User: How does a nanobody grip a site where greasy strand residues lie among charged side chains and loops? The target is a lipocalin from Rhipicephalinae ticks, possibly one domain of the protein.

Target: MLPKVAFKVLLYVGCFTVLKGNCLSCGRRAYSIKKFFSTTEPIWTYTTSGRTNIRCLVDQVNVMEKSSVIFTRSCYNRQYKVARIFHGTFDHFRKKHMDVKPEGRGIKFQEDLLYISEDNSCAVILVTTKVCAKRLTYDLRIRNSHIKHRPHPKCVHEYEKYERYGKVLYDPSCQNILARKGMARLYEPENSRCQNRTN

Starting nanobody: QVQLVESGGGLVQPGGSLRLSCAASGSTGRILSMGWYRQAPGEQRESVASMLINGLIAYADSVKGRFTISRDNAKNTVALQMNSLKPEDTAVYYCHAFVYRPGGVRDYWGQGTQVTVSS

Structure prediction before any mutation:
């Protein structure tokens, strides 16, 4: 039998130091809003903290580039489809941050990633708009491949840190918005209108 | 470089009709949307009608049911048929295109055409 002294010293010092460093590195993910939008899947806003009559809010990426994304945002507002094309610009240093403007002219807003799941299937997004006043909404967003299940428990937990009584915008009938062509109304960002408050 | 040229504006009575046309010329790239904005005196420019990717058409609430956007694929033109015109439709109407090329997107605007609805 080999001496017990060499076995004891060799195993504890080397193994614990390496595992400790690797666990810290493995346990820290770089959160990137670009990573969440880097998909060909529709992205649903499952729950929002905004006051709204909309349903079936979905983003479909048209073009993904190194520093930007072009996507179509669609929903049902009461009885009619609403859609618009948006240009999101990723910040070089703030990887969680995206500046968003509509095509042409319209209200600009910001989206900030607060959480993304390990498989990138769901995220918690802060939406900031400044029209009449700065307004914040918290969205739980889910990629289409994971929308048929209940939301991933950890994403729900992270969302509930910001909003406990968010409105659910998705139901299975929402899939129909993806296949339909035809007429829509122009989408405006949630909390982007001053007209109901100033008129 | 894309150039947009509008035509068809003018003066009409309430309840009248006008047809605006916009022709795109130059190196167009991929047009993601093409449509119309308007600006009344003292107001911000607002979207009126757009033809989006895959043929989805979007209208502002104030014009839905009265205005119809269409496209002539052979001439790379978009038209706006404006029916049942109201005094509040009085504005300068701008053609707009949102164009993708590898490396970026860009908005292109026409010079504008005046539409005046008054009795």
């Amino acid at each position: 039998m080999l001496p017990k002294v060499a076995f004891k010293v060799l195993l504890y010092v080397g193994c614990f130091t390496v595992l400790k460093g690797n666990c810290l590195s493995c346990g820290r993910r770089a959160y990137s809003i670009k990573k969440f939008f880097s998909t060909t899947e529709p992205i649903w806003t499952y729950t929002t903290s905004g006051r709204t009559n909309i349903r079936c809010l979905v983003d479909q990426v048209n073009v993904m580039e190194k520093s930007s994304v072009i996507f179509t945002r669609s929903c049902y507002n009461r009885q009619y489809k609403v859609a618009r094309i948006f240009h999101g610009t990723f910040d070089h240093f703030r990887k969680k941050h995206m500046d968003v403007k509509p095509e042409g002219r319209g209200i600009k807003f910001q989206e900030d990633l607060l959480y993304i799941s390990e498989d990138n299937s769901c995220a918690v997004i802060l939406v900031t708009t400044k029209v009449c006043a700065k307004r914040l909404t918290y969205d739980l967003r889910i990629r289409n491949s994971h929308i048929k299940h209940r939301p991933h428990p950890k994403c729900v937990h992270e969302y509930e840190k910001y909003e406990r009584y968010g409105k659910v915008l998705y139901d299975p009938s929402c899939q129909n918005i993806l296949a339909r062509k035809g007429m829509a109304r122009l989408y405006e960002p949630e909390n982007s209108r001053c007209q109901n408050r100033t008129n | 470089q894309v150039q947009l040229v509008e035509s068809g504006g003018g003066l009409v009575q309430p309840g009248g009709s006008l047809r605006l046309s916009c022709a795109a010329s130059g190196s167009t790239g991929r047009i993601l949307s093409m449509g119309w904005y308007r600006q009344a005196p003292g107001e911000q420019r607002e979207s009126v009608a757009s033809m989006l990717i895959n043929g989805l058409i979007a209208y502002a609430d104030s014009v839905k049911g009265r205005f119809t956007i269409s496209r002539d694929n052979a001439k790379n033109t978009v038209a706006l048929q404006m029916n049942s015109l109201k005094p509040e439709d009085t504005a300068v109407y701008y053609c707009h295109a949102f164009v993708y090329r590898p490396g970026g997107v860009r908005d292109y605007w026409g010079q504008g055409t005046q539409v005046t609805v008054s009795s």

Expert: It has to cover the nonpolar surface while finding partners for the polar groups it buries. Initially, its CDR2 pairs backbone to backbone with target G182, A184 and L186, while CDR3 reaches across target I70 and I85 to E65 and K101. Numbering is sequential along each chain, not an antibody scheme. Every structure and binding verdict here is computed, not measured.

User: Take V105M with D107Y, in CDR3. V105 rests on target I70 and H87, while D107 forms a salt bridge with target K101 and hydrogen-bonds to the target G104 backbone.

Expert: This mutant is a far poorer predicted binder, with no reliable pose. Tyrosine removes the charge facing K101 and methionine may crowd I70, but the two effects cannot be separated.

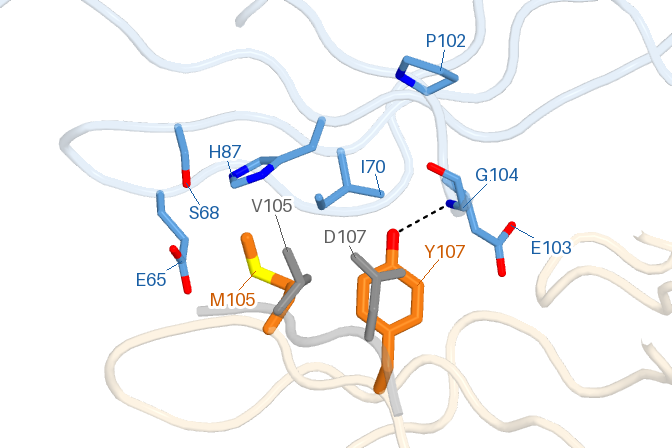
D107Y and V105M near target I70, H87 and G104, with old side chains gray, new ones orange and target residues blue. These views use one predicted model apiece and draw its polar contacts as dashes; the text follows the consensus of the predictions, so the two can differ.

User: What about I57E in CDR2? I57 makes backbone hydrogen bonds with target G182 and A184.

Expert: It is predicted to be neutral, so the parent sequence stays. The A184 bond survives, the G182 bond goes, and binder N54 now meets target R180. A position that binds through its backbone can probably tolerate a charge.

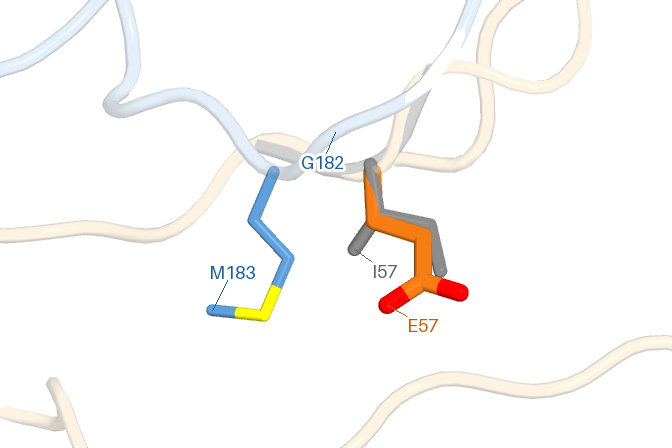
I57E beside target G182 and M183.

User: And Y59F? This CDR2 tyrosine lies against target M183 and pairs its backbone with target A184 and L186.

Expert: The predicted effect is negligible. Phenylalanine keeps those contacts, although binder A58 slips off target A184. The hydroxyl seems dispensable.

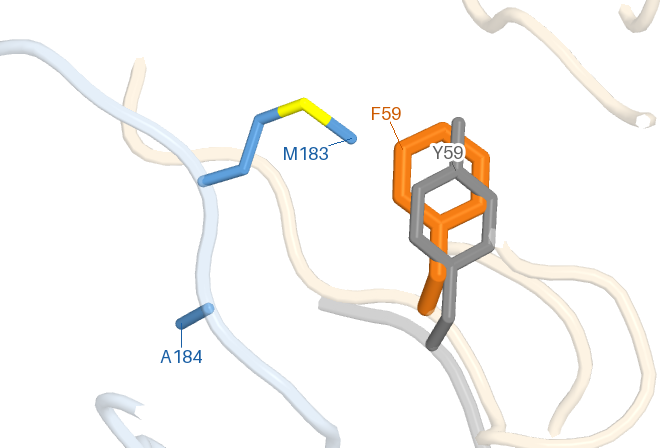
Y59F beside target M183 and A184.

User: Suppose A58Y accompanies D107Y. A58, in CDR2, touches target A184 and L186, and D107 pairs with target K101.

Expert: The pair is predicted to be strongly deleterious, and no dependable complex emerges. A tyrosine may be too large at 58, but losing the aspartate could account for the result alone.

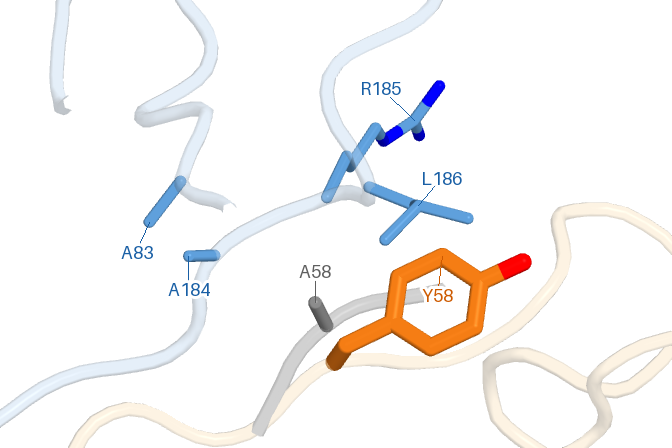
A58Y near target A184, R185 and L186.

User: What of L32Q with D107Y? L32, in CDR1, leans on target I70, and D107 again starts out facing target K101.

Expert: The predicted effect is strongly negative, leaving the binding mode uncertain. Glutamine puts a polar amide against a hydrocarbon. Still, D107Y is common to three collapsed mutants, which makes it the main suspect, though it is never tested alone.

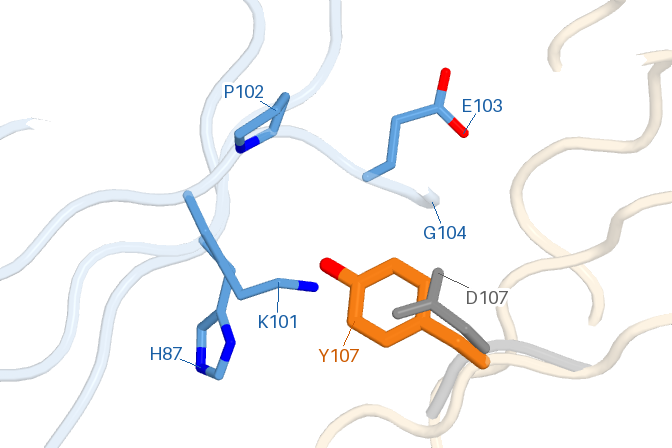
D107Y superposed on the parent pose, near target K101, E103 and G104.

User: Does Y59W, a larger ring against target M183, change anything?

Expert: It is predicted to be neutral. W59 retains the M183 contact and the backbone pairing, while binder Y37, A58 and K64 lose packing on target G104, A184 and R185, respectively. Position 59 appears indifferent to which of these rings it carries.

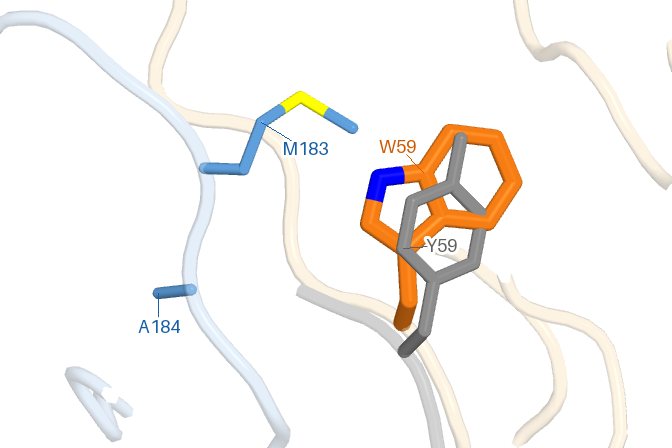
Y59W beside target M183 and A184.

User: How about F98H? This CDR3 phenylalanine sits against target I85 and E103.

Expert: That edit alone gives a much poorer predicted binder, which cannot be placed with confidence. Histidine is smaller and more polar, so it probably covers I85 badly and costs more to strip of water.

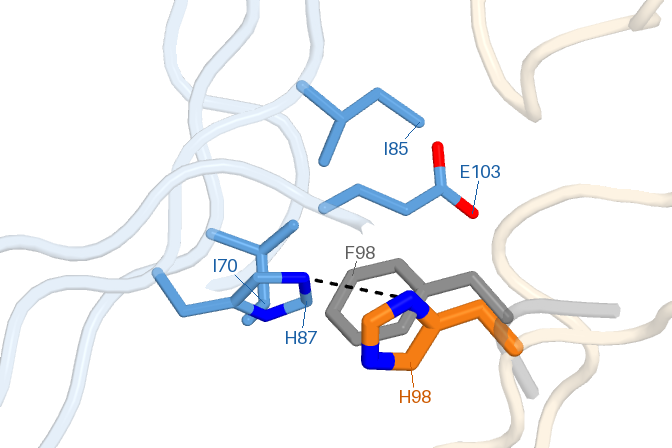
F98H among target I70, I85, H87 and E103.

User: Consider S50Q with L56G in CDR2. S50 only grazes target E103, whereas L56 contacts target K81, G182 and A184.

Expert: Together they are predicted to be highly deleterious, with no well-defined pose. Glycine removes the leucine's packing and may loosen the paired strand, while glutamine may crowd E103. Either could be responsible.

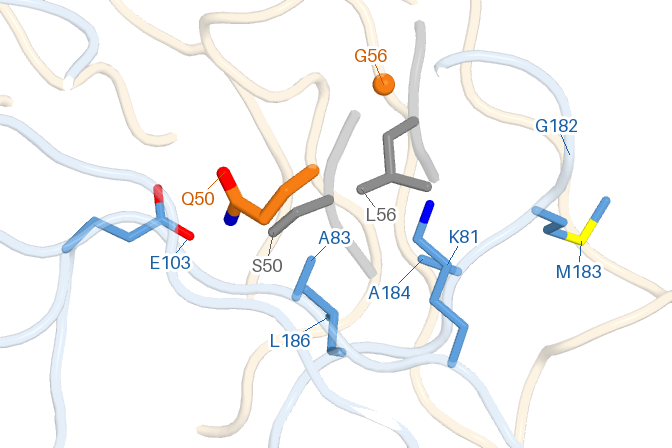
L56G and S50Q near target K81, E103, G182 and A184.

User: What does I57V do, where isoleucine bonds through its backbone to target G182 and A184?

Expert: It is neither a better nor a poorer predicted binder. Valine keeps the A184 bond, loses the G182 bond and touches target M183. As with glutamate, the side chain seems to matter little.

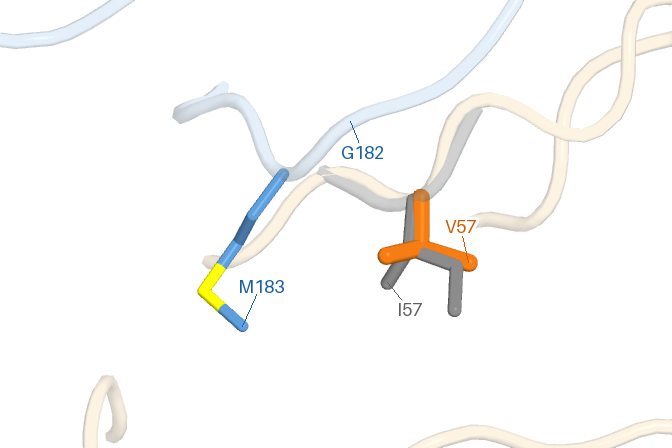
I57V beside target G182 and M183.

User: And S33P in CDR1, where serine hydrogen-bonds to target E103?

Expert: The predicted effect is severely negative, and no trustworthy pose remains. Proline has neither a hydroxyl nor a backbone NH, and it restricts the chain. The cause could be the lost bond, a distorted CDR1 or both.

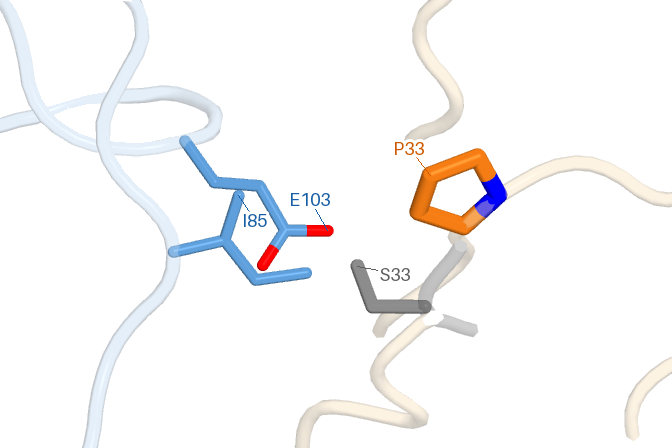
S33P near target I85 and E103.

User: What about G103A in CDR3? That glycine's backbone hydrogen-bonds to target E65.

Expert: The mutant is a poorer predicted binder. A103 makes no lasting contact, and binder G104 also lets go of E65. Glycine probably permits a turn shape that alanine disfavors.

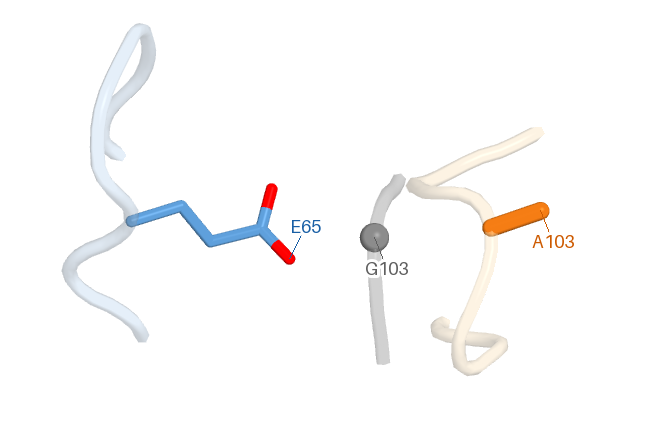
G103A near target E65.

User: L32I swaps the leucine on target I70 for its isomer. How does it fare?

Expert: It is predicted to be deleterious. I32 keeps I70 and adds target I85, binder F98 and Y100 gain packing, and binder H96 bonds to target E103. However, binder S33 loses its bond to E103, and binder G103 and G104 lose theirs to target E65. Branching nearer the backbone may shift the loops, trading useful hydrogen bonds for less useful contacts.

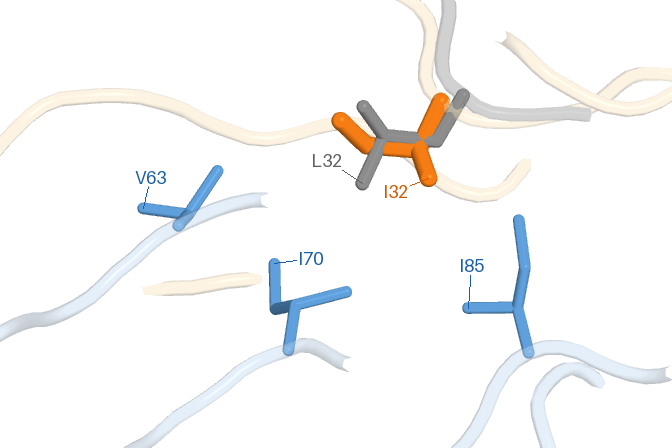
L32I among target V63, I70 and I85.

User: Take R30L with I57L. R30, in CDR1, brushes target N62 and V63, and I57 has its backbone bonds to target G182 and A184.

Expert: This is a better predicted binder and becomes the parent sequence. L30 has no persistent target contact, and L57 keeps both bonds. Binder Y100 gains target I70, while binder G104 loses its bond to target E65. The contacts do not clearly explain the gain, and neither edit can take sole credit.

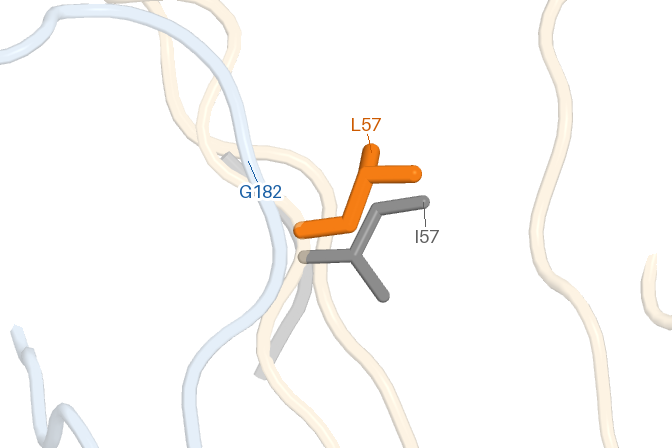
I57L beside target G182.

User: From there, what about L57G with D107E? L57 pairs with target G182 and A184, and D107 holds target K101 and G104.

Expert: The combination is predicted to be strongly deleterious, with no convincing pose. Glycine may make the strand too flexible, and glutamate keeps the charge but may overreach its partners. The blame cannot be assigned.

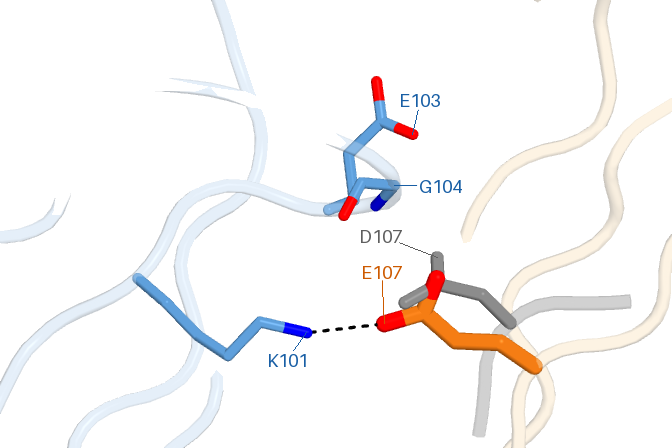
D107E near target K101, E103 and G104.

User: And T28V, at a CDR1 position with no regular target contact?

Expert: The predicted effect is essentially nil, so the edit is not kept. Valine also stays clear of the target, and binder Y100 loses target I70 at no evident cost.

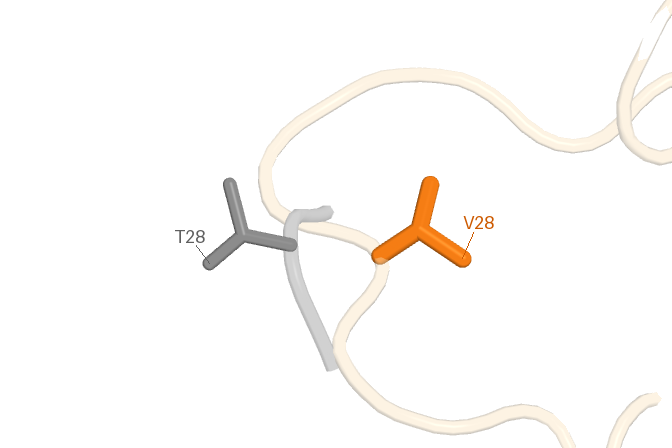
T28V, with the parent binder superposed on the mutant pose and no target residue close enough to draw.

User: What happens with V105A, where valine touches target I70 and H87?

Expert: It is predicted to be beneficial and joins the parent sequence. Alanine keeps I70 and releases H87, and binder G104 regains its backbone bond to target E65. A smaller side chain may let CDR3 settle more comfortably.

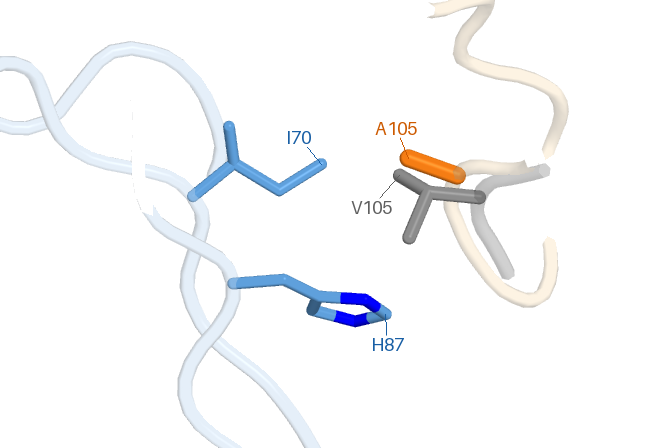
V105A beside target I70 and H87.

User: How about V99I? This CDR3 valine has no consistent contact with the target.

Expert: It is predicted to be neutral and is left out. Isoleucine does not engage the target either, so its extra carbon probably has nothing to cover.

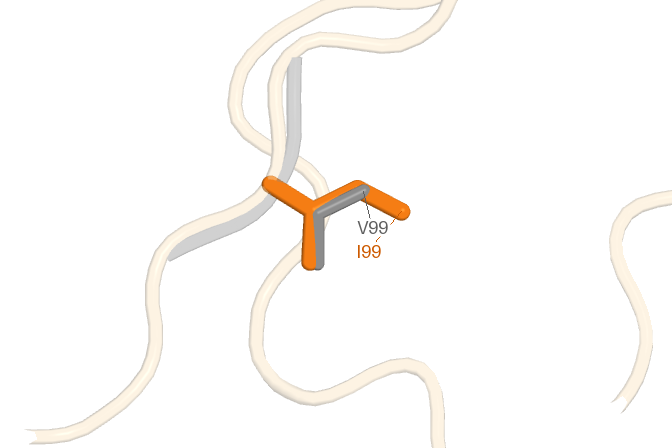
V99I, with no target residue close enough to draw.

User: And A58V? In the current parent sequence, A58 touches only target L186.

Expert: The predicted effect is positive, and the edit is kept. Valine reaches target A184, R185 and L186, although binder H96 loses a hydrogen bond to the target G104 backbone. Its branched side chain suits a strand and probably fills space that alanine leaves open.

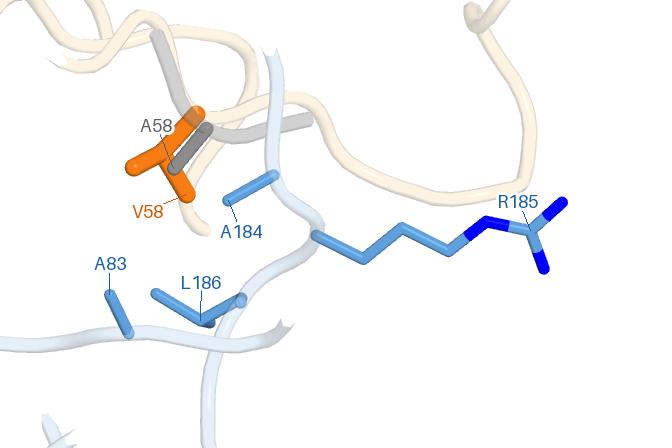
A58V against target A184, R185 and L186.

User: Which design comes out on top, and what does this target want?

Expert: The best carries R30L, I57L, V105A and A58V. It is a far better predicted binder than the start, with a confidently modelled interface.

Final nanobody: QVQLVESGGGLVQPGGSLRLSCAASGSTGLILSMGWYRQAPGEQRESVASMLINGLLVYADSVKGRFTISRDNAKNTVALQMNSLKPEDTAVYYCHAFVYRPGGARDYWGQGTQVTVSS

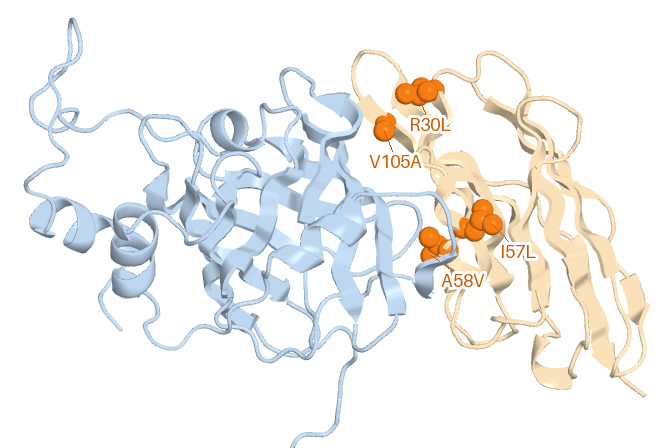
The whole final complex, with the target pale blue, the binder pale orange and the side chains that differ from the start as orange spheres.

User: What should I carry into another design?

Expert: The predictions favor a CDR2 that pairs its backbone with target G182 and A184. Valine suits binder position 58, position 59 accepts any of the aromatics tried, and 57 tolerates varied side chains. L56 packs alongside and is safest retained.

On the nonpolar patch at target I70 and I85, they favor binder L32, F98 and a small residue at 105. Around it, they favor keeping binder S33 for target E103, G103 for target E65 and, on evidence from paired edits only, D107 for target K101. Binder Y37, Y100 and D61 also hold target R84, E65 and R185, respectively, but are untested.

The edits to avoid are histidine at 98, proline at 33, isoleucine at 32 and alanine at 103, with tyrosine at 107 and glycine in the CDR2 strand also suspect. Extra packing is not predicted to help reliably, especially when it displaces the surrounding hydrogen bonds.